# Binding a DUF6916 domain: a methionine loop and the sheet beside it

A methionine on a surface loop is the landmark of this site, offering a flexible, nonpolar side chain next to a face of β-strands. It belongs to our target, a DUF6916 domain-containing protein from Betaproteobacteria. We approach it with a helical minibinder of 63 residues.

Target sequence: MNVPSQAQLNDTLGQTYRLVLPWGESMPVELVRVSSGVPMNTRYCCYAAEFALPAGTQLGQAVYTLAPPAPGGDALSWPLLLTPIGPAEDGPVLMEAVFHYPVPQVQAESAGA

Starting binder: MSVREIIRRFGLPDAARMVEILFGYGLSEEEILRELRELAEEESPEVARYAVTVWYRVRRMAQ

Folding the sequences together gives this model.
């Protein structure tokens, strides 16, 4: 599966990702939160990432292309369903991606990396 | 009214709006979660990804 792991997301908290719009333009988005979720069954894990849009920007729910912080930029991308989640009245718009895929091995956590 | 029927009628609206729609039709949290699991298992990858997204939000609300 070609998606970021929860560990990769945690390692890049606060960093800038690039969000590519359907017509090819891109904008910077900041990874502001990574959360664990309850999976639909015990064979899966579930986590979510929240990205802040630039001030004054609004986007609707769609499949967008997300690129990680450099390197890899334009060539690497992940098609992800992003949904708007309501900001506080004076905060930036947040977009949320939810990931749900098979549980990785339970002891790899100690490897660090 | 079922989650499938709502998807047929409304498509795949924003996940937050879908949560409002589902509870607005009087479905219980348990019914919603059960049906979302069925959708994720039985439907196309597009619908499954959406069902997981709605599932995540419902589970967060139920804390």
């Amino acid at each position: 599966m070609n998606v970021p792991s929860q560990a990769q997301l945690n390692d890049t908290l606060g960093q800038t990702y690039r969000l590519v719009l359907p017509w090819g333009e891109s904008m910077p988005v900041e990874l502001v939160r990574v959360s664990s979720g309850v999976p639909m069954n015990t064979r899966y894990c579930c986590y979510a990432a929240e990205f802040a849009l630039p001030a004054g920007t609004q986007l609707g729910q769609a499949v967008y292309t997300l690129a990680p912080p450099a390197p890899g930029g334009d060539a690497l991308s992940w098609p992800l369903l992003l949904t708007p989640i309501g900001p506080a009245e004076d905060g930036p718009v947040l977009m949320e991606a939810v990931f749900h895929y098979p549980v990785p091995q339970v002891q790899a956590e100690s490897a660090g990396a | 009214m079922s989650v499938r029927e709502i998807i047929r009628r409304f498509g795949l609206p924003d996940a937050a709006r879908m949560v409002e729609i589902l509870f607005g039709y009087g479905l219980s949290e348990e019914e919603i979660l059960r049906e979302l699991r069925e959708l994720a298992e039985e439907e196309s990858p597009e619908v499954a990804r959406y069902a997981v997204t709605v599932w995540y939000r419902v589970r967060r609300m139920a804390q």

All structures here are computed, and every change in binding is a prediction rather than a measurement.

At the start, binder helices 3 and 4 flank the target's Met40. Helix 4 also crosses the target's strands, while the binder loop leading into helix 2 hydrogen-bonds to the target's Gln61. Each step mutates the running best, initially the starting design.

## Around the target's Met40

Step 1 is Arg37→Ile + Trp55→Tyr + Tyr56→Val + Arg57→Tyr. The variant's affinity is estimated to be lower than that of the running best. Binder Ile37 and Tyr55 both reach the target's His100, but the hydrogen bond from Trp55 to the backbone of target Val38 disappears. Val56 keeps only Val98 of the target residues its predecessor covered, and Tyr57 replaces a salt bridge to target Glu96 with a neutral hydrogen bond. The losses apparently outweigh the gains, though no single mutation can be blamed.

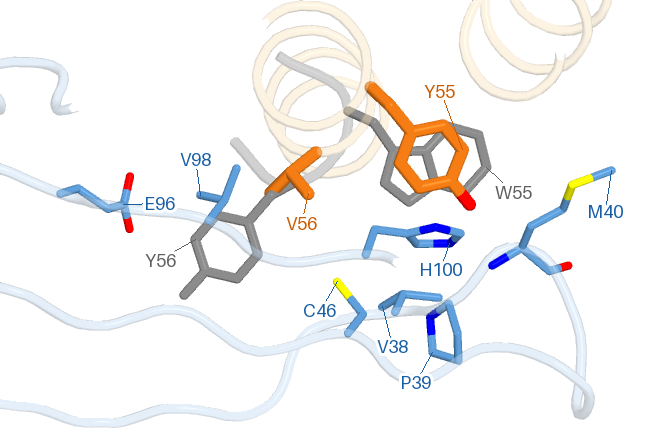
Tyr56→Val and Trp55→Tyr near target Val38, Met40, Val98 and His100, with old side chains gray, new ones orange and target residues blue. In every panel, a dashed line is a polar contact in that particular model; only those that persist from model to model count as bonds in the text.

Step 2 is Pro13→Ala + Arg37→Met. In silico, affinity declines relative to the running best. Binder Ala13 keeps the backbone hydrogen bond to target Gln61, although the neighbouring Asp14 leaves target Pro84. Binder Met37 still touches target Met40 but cannot donate arginine's hydrogen bond to its backbone. That loss, or a looser loop without proline, could explain the decline.

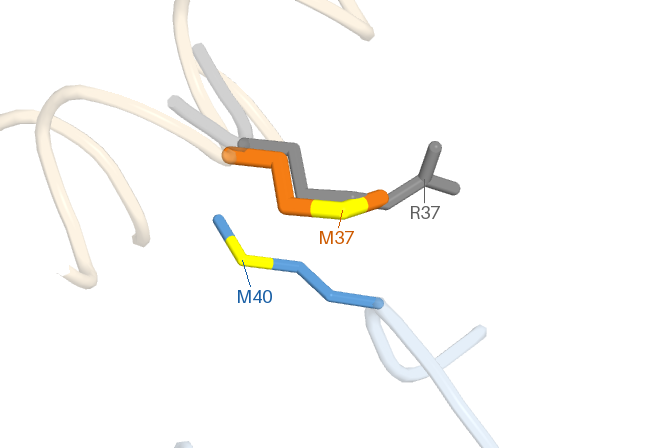
Arg37→Met beside target Met40.

Step 3 is Asp14→Glu + Arg49→Leu + Trp55→Tyr + Arg59→Glu. Due to these mutations, the predicted interaction is severely undermined. The original residues touch the target at Pro84, Leu81 and the loop from Val38 to Met40. The variant has no reliable modelled placement, so we cannot say which contact gives way.

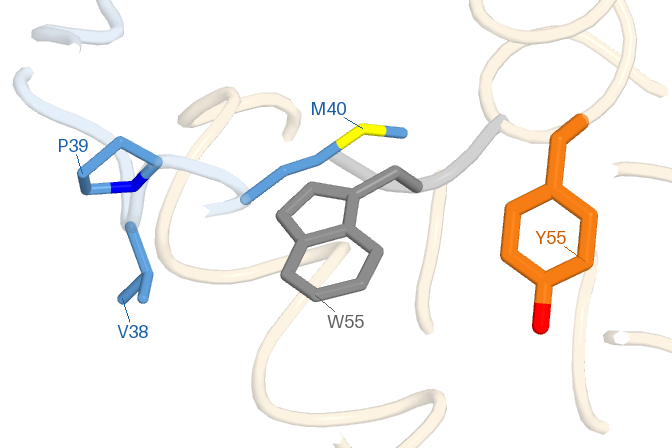
Trp55→Tyr near target Val38, Pro39 and Met40, with the variant laid onto the earlier design's pose.

## The strand face and the target's Gln61

Step 4 is Leu12→Gln + Tyr56→His. Affinity is estimated to be higher than that of the running best. Binder Gln12 holds target Gln61 through the backbone, just as leucine does. The smaller His56 stays against target Ala48 and Val98 while releasing Gly37 and Glu96. Nearby, binder Ala15 gains a backbone hydrogen bond to target Thr83, Val52 reaches target Val98, and Thr53 shifts from Val98 to Thr83. A smaller ring may let the binder settle better, but the two effects are not separated. Both mutations are carried forward.

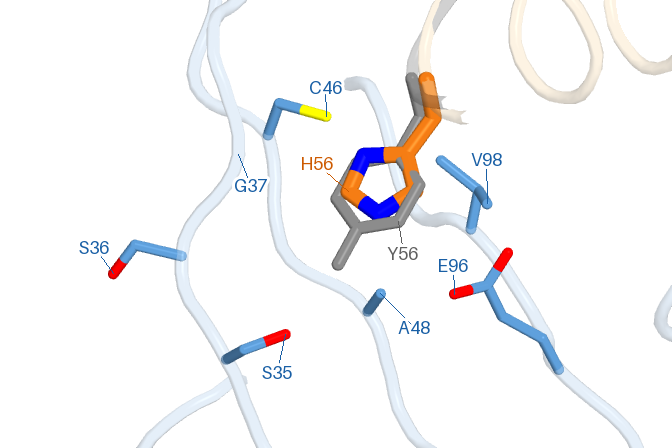
Tyr56→His among target Gly37, Ala48, Glu96 and Val98.

Step 5 is Val52→Ala. Computed affinity falls below that of the running best. The binder's branched valine touches target Met40, Val98 and His100, whereas alanine reaches only His100. The salt bridge from binder Arg57 to target Glu96 also disappears. With these neighbours, trimming the side chain probably leaves useful space unfilled.

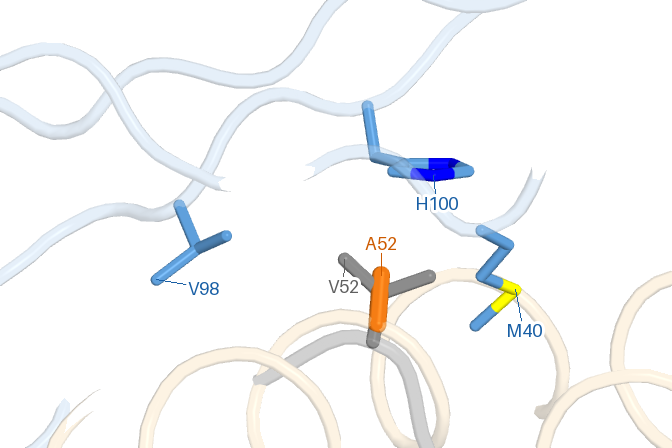
Val52→Ala beside target Met40, Val98 and His100.

Step 6 is Gln12→Ser + Ala15→Asn + Arg60→Glu + Gln63→Thr. With these mutations, the interaction is predicted to be greatly weakened, and no dependable complex emerges. Binder Ala15 lies against target Thr83, with its backbone bonded to Thr83 and Gln61, so asparagine might crowd a close fit. Binder Glu60 removes a positive charge near target Arg33, but that region also holds acidic residues. Neither explanation can be checked here.

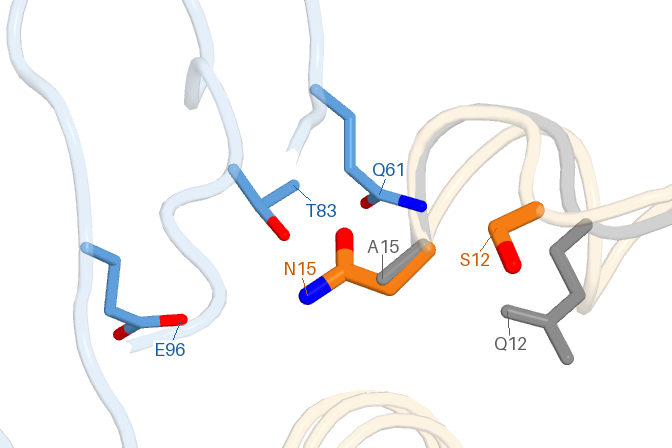
Ala15→Asn and Gln12→Ser near target Gln61, Thr83 and Glu96.

Step 7 is Asp14→Thr + Arg49→Gln + Val52→Ala + Arg60→Lys. Estimated affinity is close to that of the running best. Binder Ala52 again touches only target His100, Arg57 loses its salt bridge, and Thr14 lacks aspartate's hydrogen bond to the backbone of target Gln61. In return, binder Gln49 hydrogen-bonds to the backbone of target Val98, and Lys60 pairs with target Glu96. Gains and losses seem to cancel, and the running best stays unchanged.

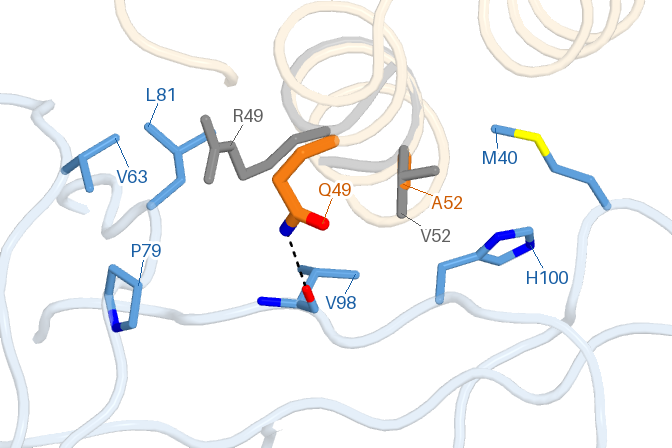
Val52→Ala and Arg49→Gln near target Met40, Leu81, Val98 and His100.

Step 8 is Glu41→Gln + Val52→Leu + Thr53→Met + Arg57→Ser. In silico, affinity drops far below that of the running best. Binder positions 52 and 53 face the target's Val98 and Thr83, and enlarging both may push helix 4 off the sheet. Serine is also short and uncharged, a poor substitute for Arg57 beside target Ile85 and Glu96. With no trustworthy structure for the variant, these remain inferences.

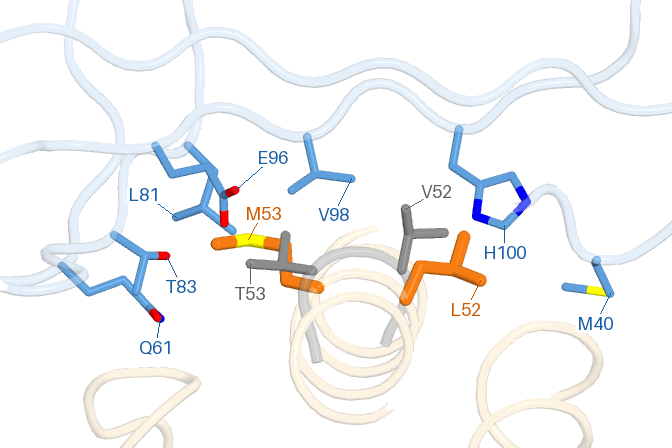
Val52→Leu and Thr53→Met near target Met40, Thr83, Val98 and His100.

Step 9 is Gln12→Met + Ala51→Val. Due to this pair, the modelled interaction is weakened. Binder Met12 preserves the backbone bond to target Gln61, and Val51, like alanine, only grazes target Met40. Binder Val52 loses target Val98, while Thr53 moves back from Thr83 to Val98. Helix 4 may sit differently, but the mutated residues' own contacts do not explain the result.

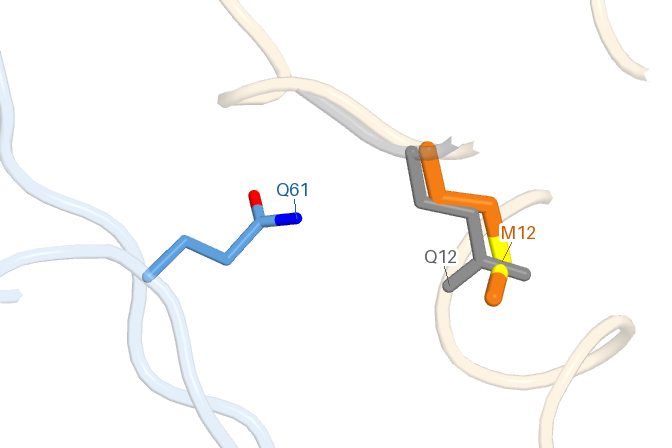
Gln12→Met beside target Gln61.

## The target's Ile85 and Val38

Step 10 is Ala16→Leu. The variant's affinity is estimated to exceed that of the running best. The binder's alanine has no consistent partner, while leucine extends from helix 2 to target Ile85. Binder Asp14 also gains side contact with target Gln61. The likely benefit is the burial of nonpolar surface, as two aliphatic side chains meet with no existing contact sacrificed. Leu16 is carried forward.

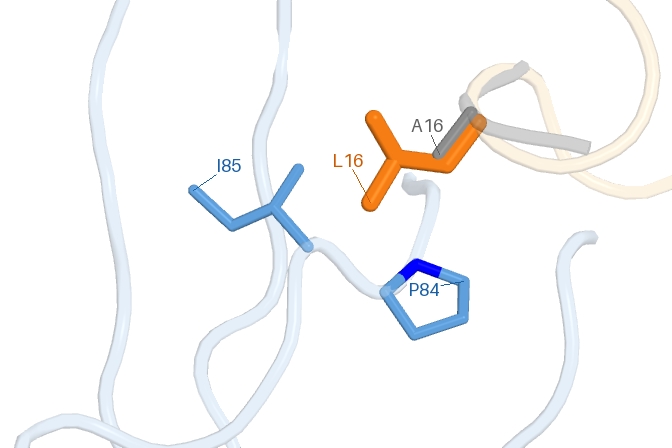
Ala16→Leu beside target Pro84 and Ile85.

Step 11 is Trp55→Tyr. In silico, affinity declines from that of the running best. The binder's tryptophan spreads over target Pro39 and Met40 and hydrogen-bonds to the backbone of Val38. Tyrosine keeps only Met40, and binder Val52 slips off target Val98. The indole appears to suit this loop because it combines a broad surface with a well-placed NH donor.

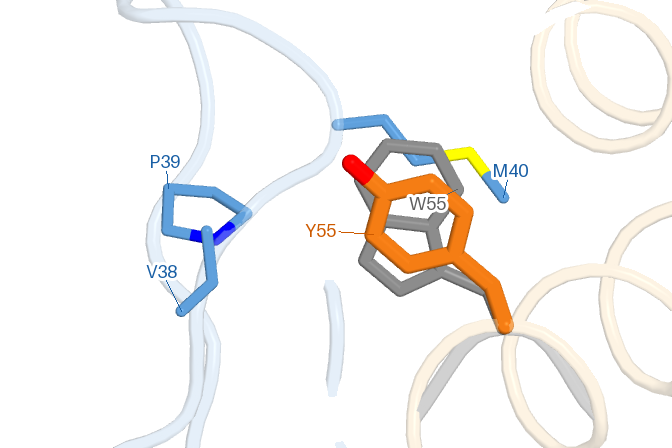
Trp55→Tyr against target Val38, Pro39 and Met40.

Step 12 is Arg59→Glu. Under this mutation, the predicted interaction is essentially undisturbed. Either binder side chain rests against target Val38, which suggests that the contact uses the hydrocarbon stem and cares little about the charged tip. The running best keeps Arg59.

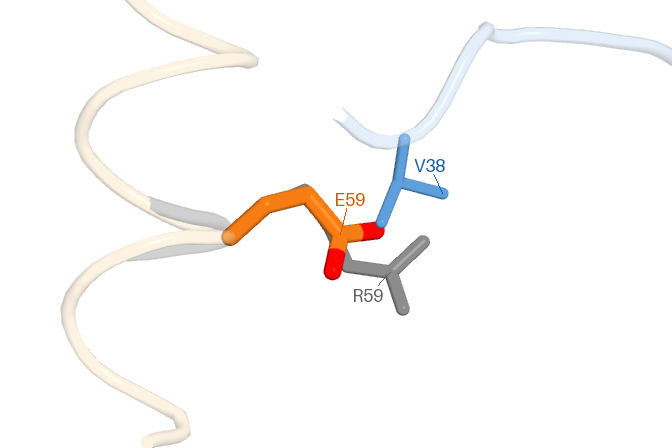
Arg59→Glu beside target Val38.

## Between the target's His100 and Arg33

Step 13 is Leu36→Ile + Arg37→Lys + Glu41→Asn + Val52→Leu. Affinity is estimated to be far lower than that of the running best. Binder Lys37 lacks arginine's hydrogen bond to the backbone of target Met40, and Ile36 and Asn41 offer little contact. Binder Leu52, though larger than valine, keeps only target His100. Binder Trp55 gains His100, but Thr53 and His56 lose target Thr83 and Ala48, respectively. The pattern suggests that helix 4 is displaced, possibly by the leucine.

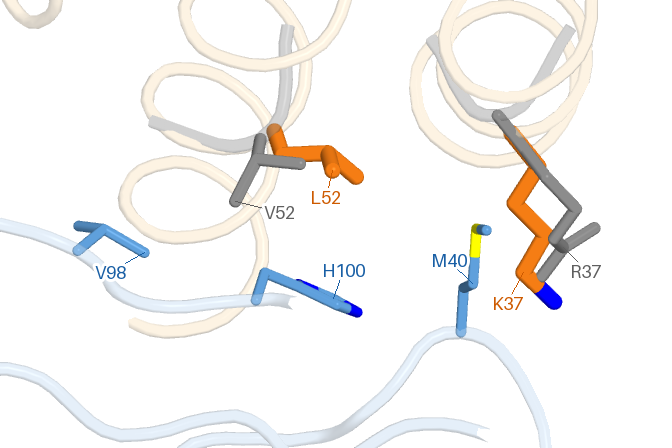
Val52→Leu and Arg37→Lys near target Met40, Val98 and His100.

Step 14 is Arg60→Tyr. Computed affinity decreases relative to the running best. Binder Arg60 sits near the similarly charged target Arg33, so replacing it looks attractive, yet tyrosine finds no lasting partner. The contacts do not explain the decline. One possibility is that a positive charge benefits from the target's nearby Glu50 and Glu96.

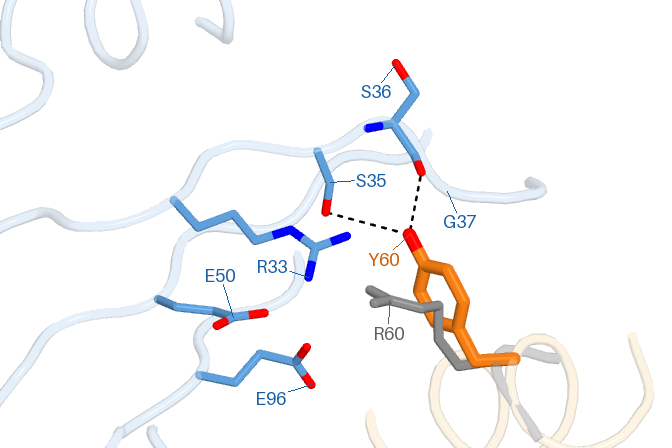
Arg60→Tyr near target Arg33, Glu50 and Glu96.

Step 15 is Leu36→Ile + Tyr50→Gly + Arg59→Ile + Arg60→Asn. Due to these mutations, the predicted interaction is badly undermined, leaving no credible bound arrangement. Glycine removes the binder ring that touches target Gln61 and tends to destabilize helices, while Asn60 removes a positive charge. Either could contribute, but their shares are unknown.

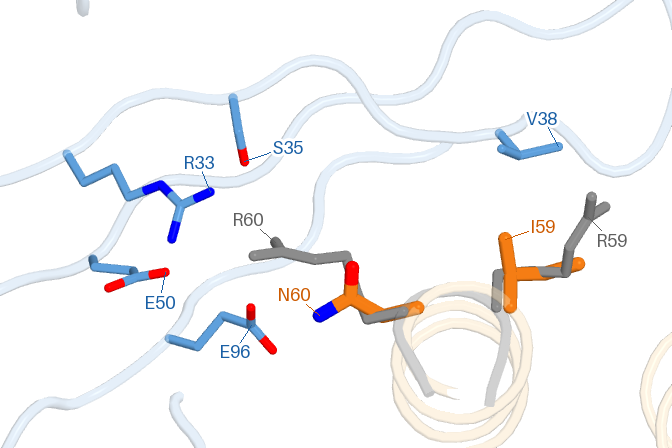
Arg60→Asn and Arg59→Ile near target Arg33, Val38, Glu50 and Glu96.

Step 16 is Ala40→Tyr + Arg49→Gln + Val52→Ala + Arg59→Val. Affinity is estimated to be higher than that of the running best. Where the binder's alanine touches only target Met40, Tyr40 also reaches Tyr44 and His100, hydrogen-bonding to both the backbone and side chain of His100. Binder Gln49 again bonds to the backbone of target Val98, and Val59 maintains contact with target Val38. Binder Ala52, unfavorable alone in step 5, may now leave room for the tyrosine, although no variant isolates that effect. All four mutations are kept.

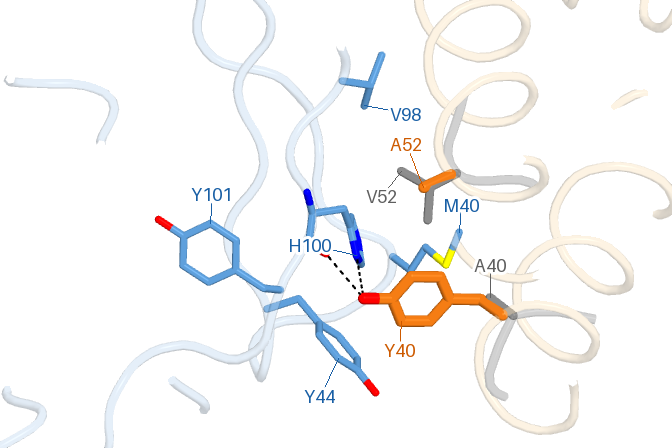
Ala40→Tyr and Val52→Ala among target Met40, Tyr44, Val98 and His100.

## The whole interface

The best design overall combines steps 4, 10 and 16. Its predicted binding is far better than the starting design's, and its interface is modelled with confidence.

Final binder: MSVREIIRRFGQPDALRMVEILFGYGLSEEEILRELRELYEEESPEVAQYAATVWHRVVRMAQ

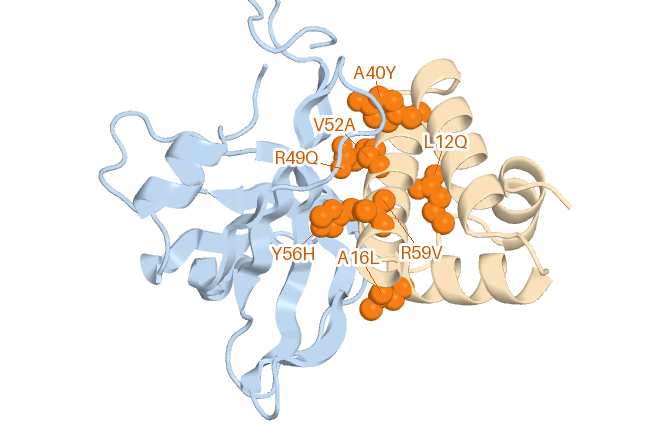
The final complex, with the target pale blue, the binder pale orange and side chains that differ from the start as orange spheres.

Around the target's Met40, the predictions favor aromatic side chains that also make hydrogen bonds: binder Trp55 toward Val38 and Pro39, and binder Tyr40, as part of its combination, toward Tyr44 and His100. Binder Arg37 lies against Met40 too, and every variant replacing it fares worse, though always alongside other mutations.

Across the target's strands, the favored binder residues are modest in size: Thr53 and His56 over Val98, with Gln49 bonding to its backbone. Binder position 52 depends on its neighbours, favoring valine over alanine as a single change but accepting alanine in the Tyr40 design. At the sheet's edge, a nonpolar Leu16 suits target Ile85, while the backbone of binder residues 12 to 15 holds target Gln61 and Thr83. Binder Arg57 and Arg60 supply positive partners for target Glu96 and Glu50, whereas position 59 seems tolerant.

The predictions argue against tyrosine at binder position 55 and against removing the charge at 60 merely because target Arg33 is close. With less certainty, since the evidence comes from combined mutations, they also discourage bulkier residues at binder positions 15, 52 and 53 and glycine within helix 4.